# Side-chain chemistry of a minibinder against a Caldicellulosiruptor heavy metal transport/detoxification protein

A small protein surface that mixes charged, polar and nonpolar groups poses a problem of balance: a binder must cover enough of it to hold on, while compensating the polar groups that it strips of water. Here that surface is formed by helices and adjoining loops of a heavy metal transport/detoxification protein from Caldicellulosiruptor, and its partner is an 89-residue helical minibinder.

Target sequence: MTKKIYIKGMGSEHCAKIVENTLKSLDGVHSVKVDLKEKIATVELHKDVKDDEFVRAIDDAGYEVVRIE

Starting binder sequence: SLKERIKIMKEMIKLFSRIRKNMTNFIKDLKRRAERGASGEEEDEEGVSPETVERVKPLFKKAFKFIDAILEDLEKELDELKKLLRELQ

Here is the predicted structure of the unmutated complex.
Amino acid sequence: MTKKIYIKGMGSEHCAKIVENTLKSLDGVHSVKVDLKEKIATVELHKDVKDDEFVRAIDDAGYEVVRIE
Amino acid sequence: SLKERIKIMKEMIKLFSRIRKNMTNFIKDLKRRAERGASGEEEDEEGVSPETVERVKPLFKKAFKFIDAILEDLEKELDELKKLLRELQ
Repeated sequence: MTKKIYIKGMGSEHCAKIVENTLKSLDGVHSVKVDLKEKIATVELHKDVKDDEFVRAIDDAGYEVVRIE
Repeated sequence: SLKERIKIMKEMIKLFSRIRKNMTNFIKDLKRRAERGASGEEEDEEGVSPETVERVKPLFKKAFKFIDAILEDLEKELDELKKLLRELQ
């Protein structure tokens, strides 16, 4: 199962690494790919993870989720 | 020396990265404590009001922004110094 997370505030490779590590730490996340140019983090899941968990984790890291698809 | 400047840059990057991580952990803990207070579980002085969290969050967002900018600049400077060192060898 794959979700695309649109994130505001990722301006650099450093920020993208923080977002990647943040999402990888969530239970149920198999892998994370961050597209810094498009501001999208793509997560592959091996169980259902509620959107609120992604929103909370990104907010805790200091960024903002625009939407999740 | 150039090697000494590189060493200092690496140490500064480590320091700011640790500060950034500690700030993340602090705000996560503050939010968790506020959830206890909101649920009516007032267990002692460790309870935090949701109002306190809302006051602190914008300050932490600004601090994250500053620290991330500092780290980005330090990493760029370190790369430039490493490149220069290779050219001098």

Every structure and binding outcome described here comes from prediction, and none has been measured. Each design applies one or two swaps to the best design so far. At first this is the starting binder, which the model cannot place reliably on the target.

## Helix 2: positions 71 and 75

Design 1 makes the swap E75→Y and is, by the model, about as likely to bind as the start. The tyrosine rests against target H14, a reasonable pairing of two rings, but this contact brings no clear advantage and the swap is not kept.

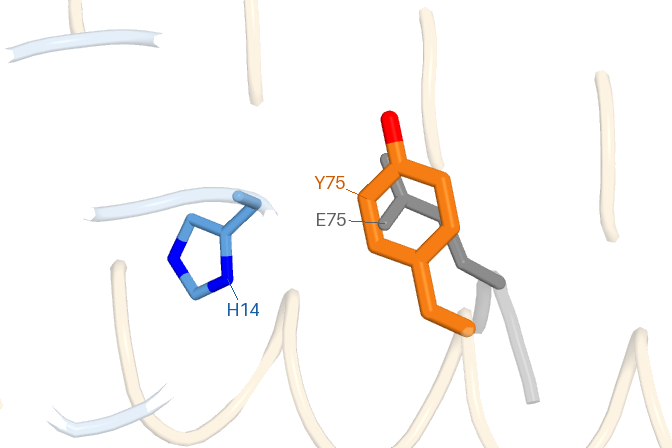
The swap E75→Y with target H14, showing the old side chain in gray, the new one in orange and the target in blue. Each close-up shows one of several predicted models, with close polar atoms joined by dashes; a bond that most other predictions lack is treated as absent in the text.

Design 2 tries L71→M, which leaves the predicted chance of binding essentially unchanged. Methionine is a more flexible nonpolar side chain of similar size, and the binder lacks a definite placement with either. Leucine stays.

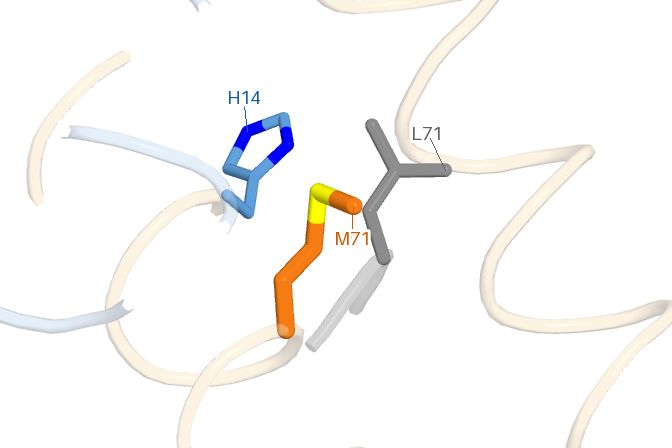
The swap L71→M, drawn with target H14.

Design 3 reverses a charge with E75→K, and the model finds it less likely to bind. Neither version settles on the target, so contacts cannot explain the decline. The starting binder remains the best design so far.

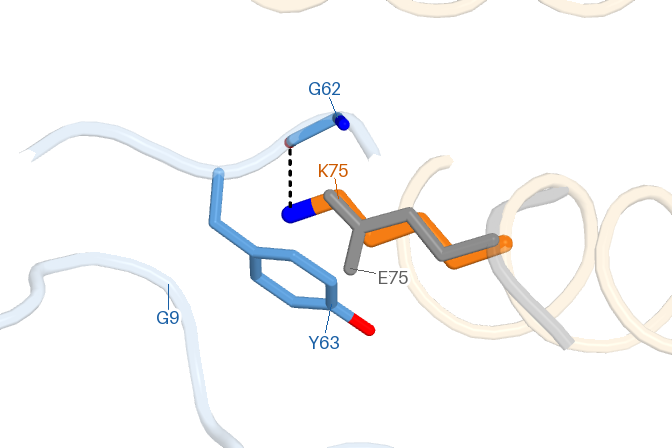
The swap E75→K with target G9, G62 and Y63, the old binder superimposed on the new pose.

## Helix 1: positions 17 and 21

Design 4 combines S17→F with K21→Q and is more likely to bind, by the model. The binder now takes up a defined position. Its F17 lies against target H14, K17 and I18, while Q21, one helical turn along, touches target I18 and hydrogen bonds to target N21.

A phenyl ring can cover nonpolar surface that serine is too small to reach, and glutamine offers a neutral amide to match that of asparagine. Either could account for the gain, since the swaps arrive together. Both are carried forward.

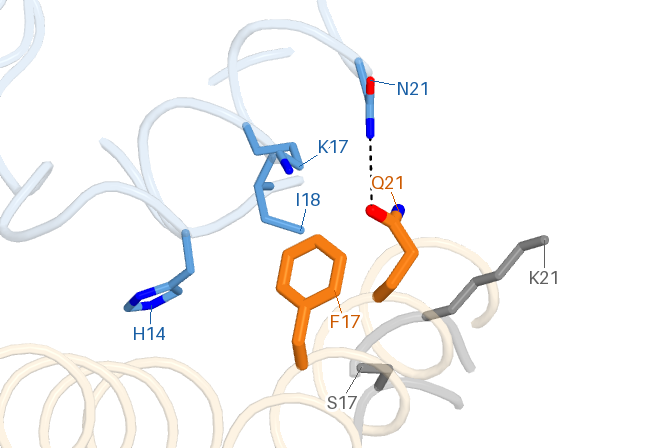
The swaps S17→F and K21→Q with target H14, K17, I18 and N21.

## Helix 2: position 68

Design 5 introduces D68→L and is far less likely to bind, according to the model. In the best design so far, D68 hydrogen bonds to target H14 and Y63 and also leans on the H14 ring. Leucine has a similar branched outline but cannot accept those bonds, which may be why the binder loses its defined position.

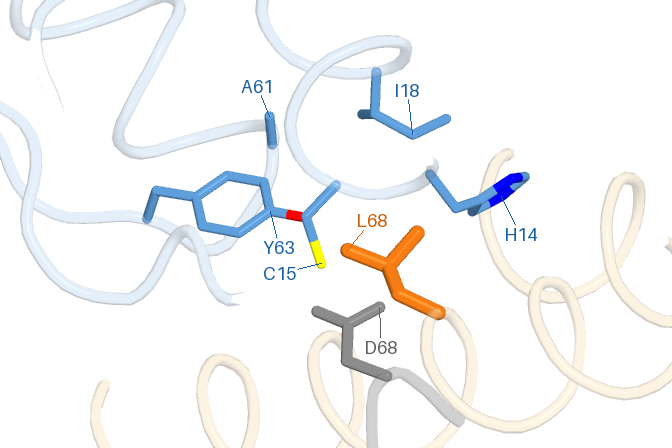
The swap D68→L with target H14, C15, I18, A61 and Y63.

Design 6 tests D68→E, and predicted binding again becomes far less likely. Glutamate preserves the charge, yet no reliable complex forms. Taken together, the two swaps suggest that target H14 and Y63 call for a carboxylate at a particular distance from the helix, with little room for an extra methylene. D68 is retained.

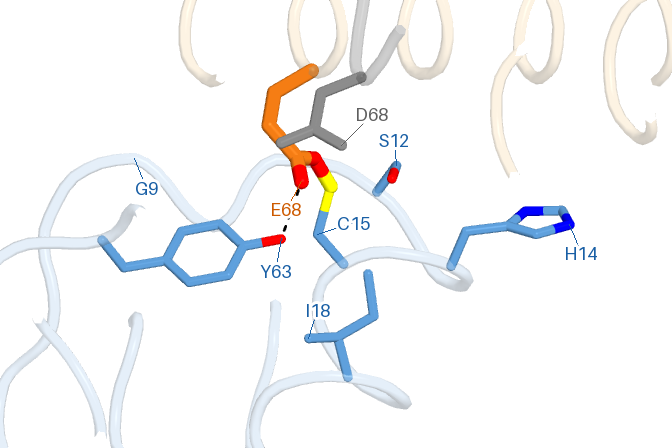
The swap D68→E with target G9, S12, H14, C15, I18 and Y63.

## Positions 27 and 31 on helix 1, and 72 on helix 2

Design 7 pairs I27→T with E72→M, and the model judges it less likely to bind. The original residues are peripheral: I27 grazes target D60, and E72 only brushes target G11, S12 and H14. Even so, the binder's placement becomes uncertain. Such light contacts do not explain the result, and neither swap can be blamed alone. Both are dropped.

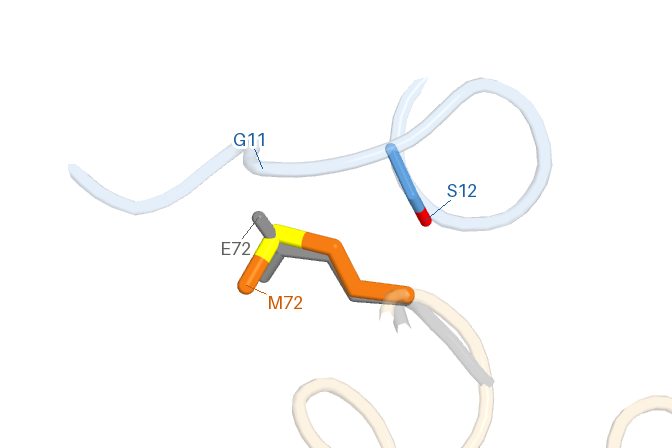
The swap E72→M with target G11 and S12.

Design 8 carries K31→R and is far more likely to bind, by the model. K31 lies against target D60 and forms a salt bridge with it, close to the like charge of target R56. R31 keeps the bridge and the same charged neighbor, but now rests against R56. Binder E35 also gains a salt bridge to R56.

The flat guanidinium groups of two arginines can stack despite their charges, especially with carboxylates nearby. Arginine may therefore organize this charged patch in a way that lysine does not. This becomes the best design so far.

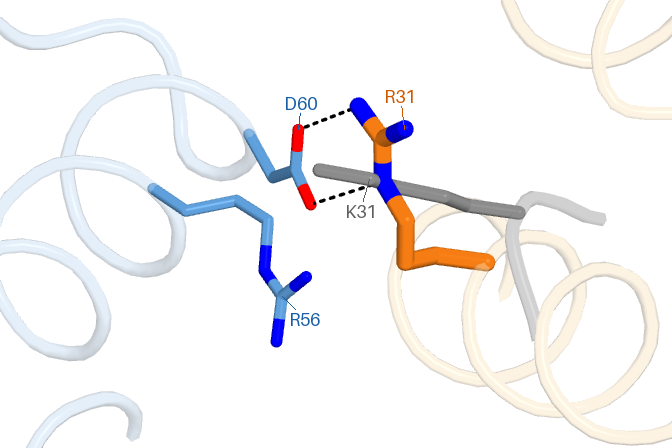
The swap K31→R with target R56 and D60.

## Around target H14: binder positions 71 and 17

With L71→Q, design 9 is computed to be far less likely to bind. Both side chains contact target H14, but the wider interface shifts. Binder Q21 loses its hydrogen bond to target N21, K57 its salt bridge to target D60, and E75 its hydrogen bond to target S12, while K61 gains a contact with target G62. A polar amide at position 71 seems to seat the binder less well than a hydrocarbon does, and leucine is kept.

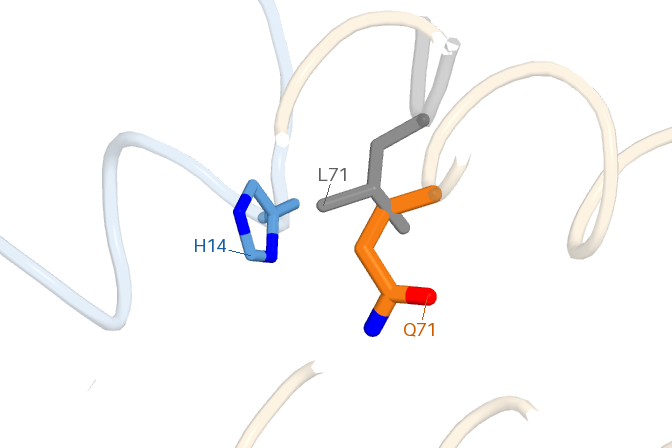
The swap L71→Q with target H14.

Design 10 makes the swap F17→H, which the model rates far less likely to bind. Where phenylalanine spans target H14, K17 and I18, histidine only skims H14. Binder Q21 also lets go of target I18 and N21, and K61 loses its hydrogen bond to the backbone of target D59. The smaller, more polar ring is probably a poor cover for this patch, so aromatic character alone appears insufficient. F17 stays.

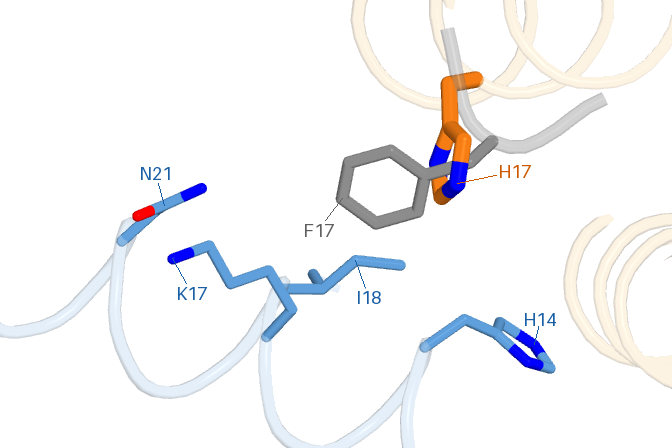
The swap F17→H with target H14, K17, I18 and N21.

## The rims of the interface: positions 31, 28 and 75

Design 11, with R31→H, is less likely to bind, by the model. Histidine touches target R56 and D60 and hydrogen bonds to D60, and binder K28 gains a hydrogen bond to target S25. However, the salt bridge from position 31 is gone. A short, mostly neutral ring apparently cannot replace arginine's combination of reach, charge and flatness, and R31 remains.

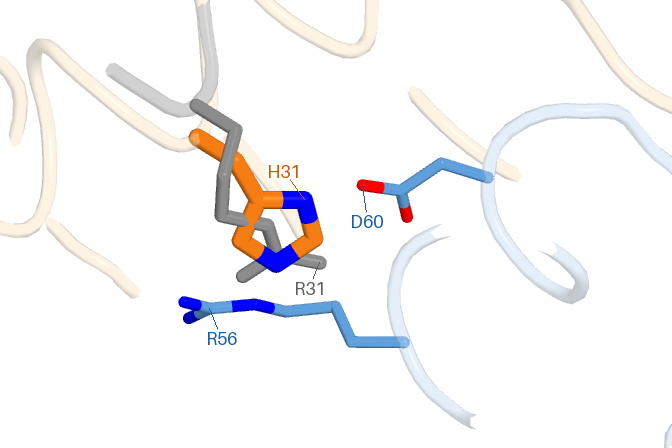
The swap R31→H with target R56 and D60.

Design 12 reverses two charges through K28→D and E75→R, and binding is predicted to be far less likely. Beforehand, K28 scarcely reaches target S25, whereas E75 hydrogen bonds to target S12 and the backbone of target H14. Afterward, the model finds no dependable arrangement.

Backbone NH groups at the start of a helix, where H14 sits, generally favor an acidic partner. That would fit the earlier result with lysine at position 75, although D28 may contribute too. Neither swap is kept.

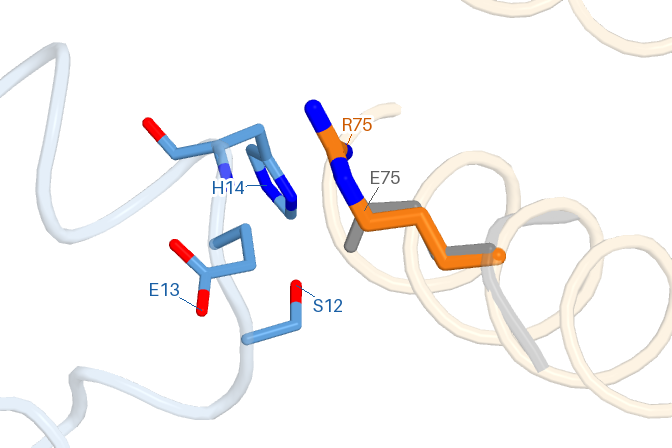
The swap E75→R with target S12, E13 and H14, the variant superimposed on the earlier design's pose.

## Helix 2: positions 71 and 72

Design 13 introduces L71→F, and the model finds it more likely to bind. Phenylalanine takes over leucine's contact with target H14, plausibly offering a broader face to the imidazole ring. Around it, binder I13 comes to rest on H14 and binder R20 on target Y63. Binder D68 gives up its hydrogen bond and packing with H14 and meets target C15 instead, so its link to H14 appears dispensable in this setting. F71 joins the best design so far.

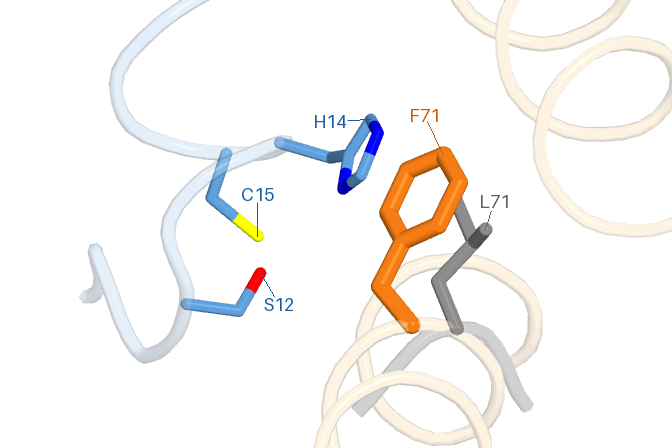
The swap L71→F with target S12, H14 and C15.

Design 14 combines F71→Y with E72→R and is far less likely to bind, by the model. Tyrosine still meets target H14, but R72 finds no lasting partner where E72 touches target G11. Binder I13 and F17 both lose their packing against H14, and R20 loses its packing against target Y63, although K28 gains contact with target D60. The added hydroxyl, the reversed charge or both may disturb the cluster around H14. Both swaps are discarded.

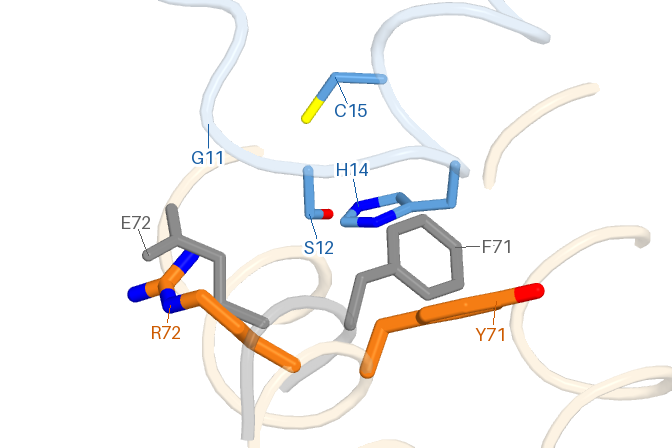
The swaps F71→Y and E72→R with target G11, S12, H14 and C15.

## Along the face of helix 1

Design 15 tests R20→W, which makes binding far less likely in the model. R20 lies along target I18 and Y63 and hydrogen bonds to both Y63 and the backbone of target A61. With tryptophan, the binder has no settled position. A rigid, bulky indole presumably cannot reproduce a slender chain tipped with several hydrogen bond donors, and R20 is retained.

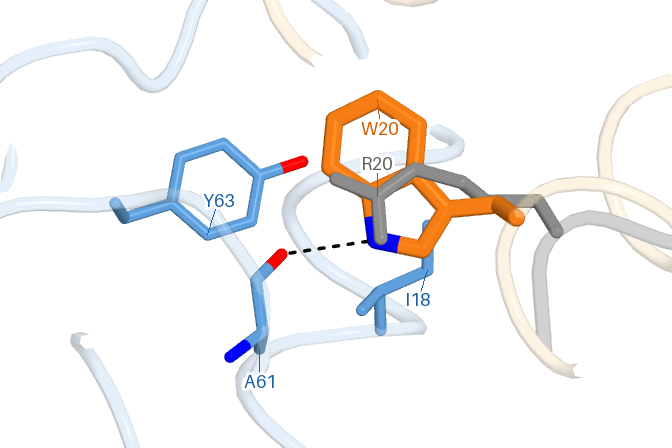
The swap R20→W with target I18, A61 and Y63.

Design 16 brings together I13→L and K28→L and is predicted to be more likely to bind. L13 preserves the contact with target H14. K28 only grazes target S25 and D60, whereas L28 nestles against target T22 and A57, whose methyl groups suit a nonpolar partner.

Elsewhere, binder R32 gains hydrogen bonds to the side chain and backbone of target S25, and K57 settles against target D60. Binder R31 loses its packing with D60, and E75 its hydrogen bond to target S12. Position 28 shows the clearer local change, but its effect is not isolated. Both swaps are carried forward.

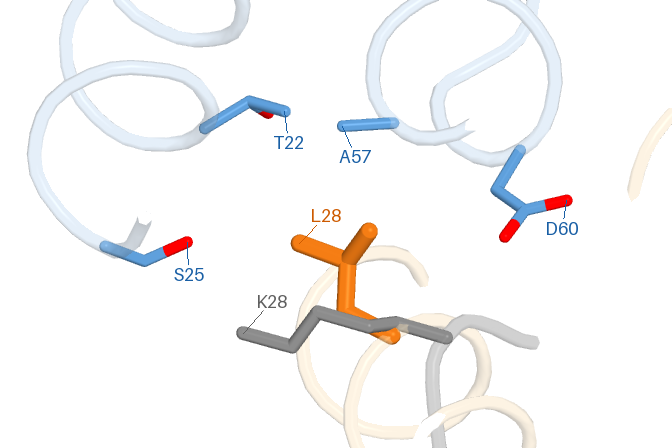
The swap K28→L with target T22, S25, A57 and D60.

Design 17 applies L13→E and F17→I and is far less likely to bind, by the model. The new glutamate still touches target H14 and adds a hydrogen bond to it. Isoleucine also reaches H14, but lacks phenylalanine's contacts with target K17 and I18. Binder E75 loses its packing against target E13 and its hydrogen bonds to H14. Reduced coverage at position 17 would agree with the histidine result, though a charge at position 13 may also be costly. Neither swap is kept.

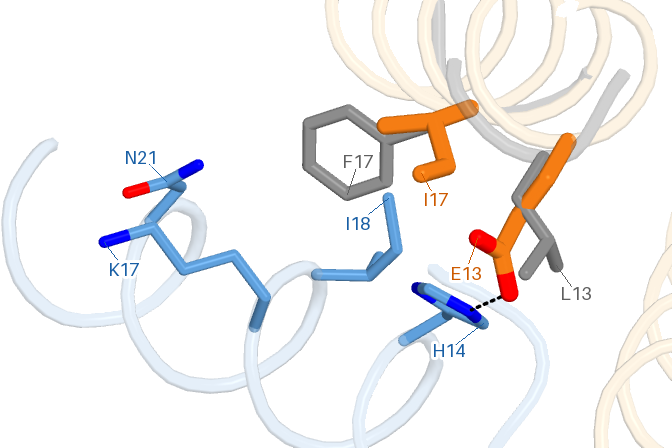
The swaps L13→E and F17→I with target H14, K17, I18 and N21.

## The whole interface

The best design overall is design 16, which carries I13→L, S17→F, K21→Q, K28→L, K31→R and L71→F. By the model, it is far more likely to bind than the start, and its interface is predicted with confidence.

Final binder sequence: SLKERIKIMKEMLKLFFRIRQNMTNFILDLRRRAERGASGEEEDEEGVSPETVERVKPLFKKAFKFIDAIFEDLEKELDELKKLLRELQ

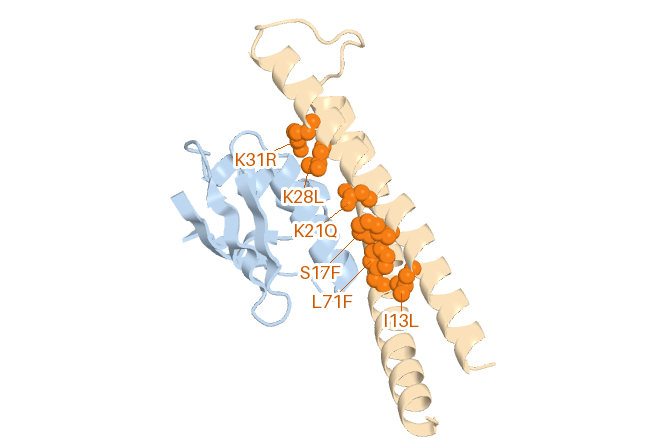
The final complex, with the target in pale blue, the binder in pale orange and the side chains that differ from the start as orange spheres.

The predictions favor a binder that surrounds target H14 with nonpolar side chains: leucine at position 13 and phenylalanines at 17 and 71, with F17 extending over target K17 and I18. Around this cluster they favor closely fitted polar groups. Binder R20 and the short acid D68 engage target Y63, Q21 pairs with target N21, and E75 meets the backbone of target E13 and H14. At the other end, the preferred arrangement places leucine at 28 against target T22 and A57, with arginine at 31 bridging to target D60 and E35 bridging to target R56.

The predictions disfavor histidine at 17 or 31, glutamine at 71, tryptophan at 20, a longer or nonpolar side chain at 68, and probably a positive charge at 75. Evidence against the swaps at 27 and 72, and against glutamate at 13, isoleucine at 17, aspartate at 28 and tyrosine at 71, comes only from paired changes. Shape appears to matter even when charge is conserved, as the model strongly prefers aspartate to glutamate at 68 and arginine to lysine at 31.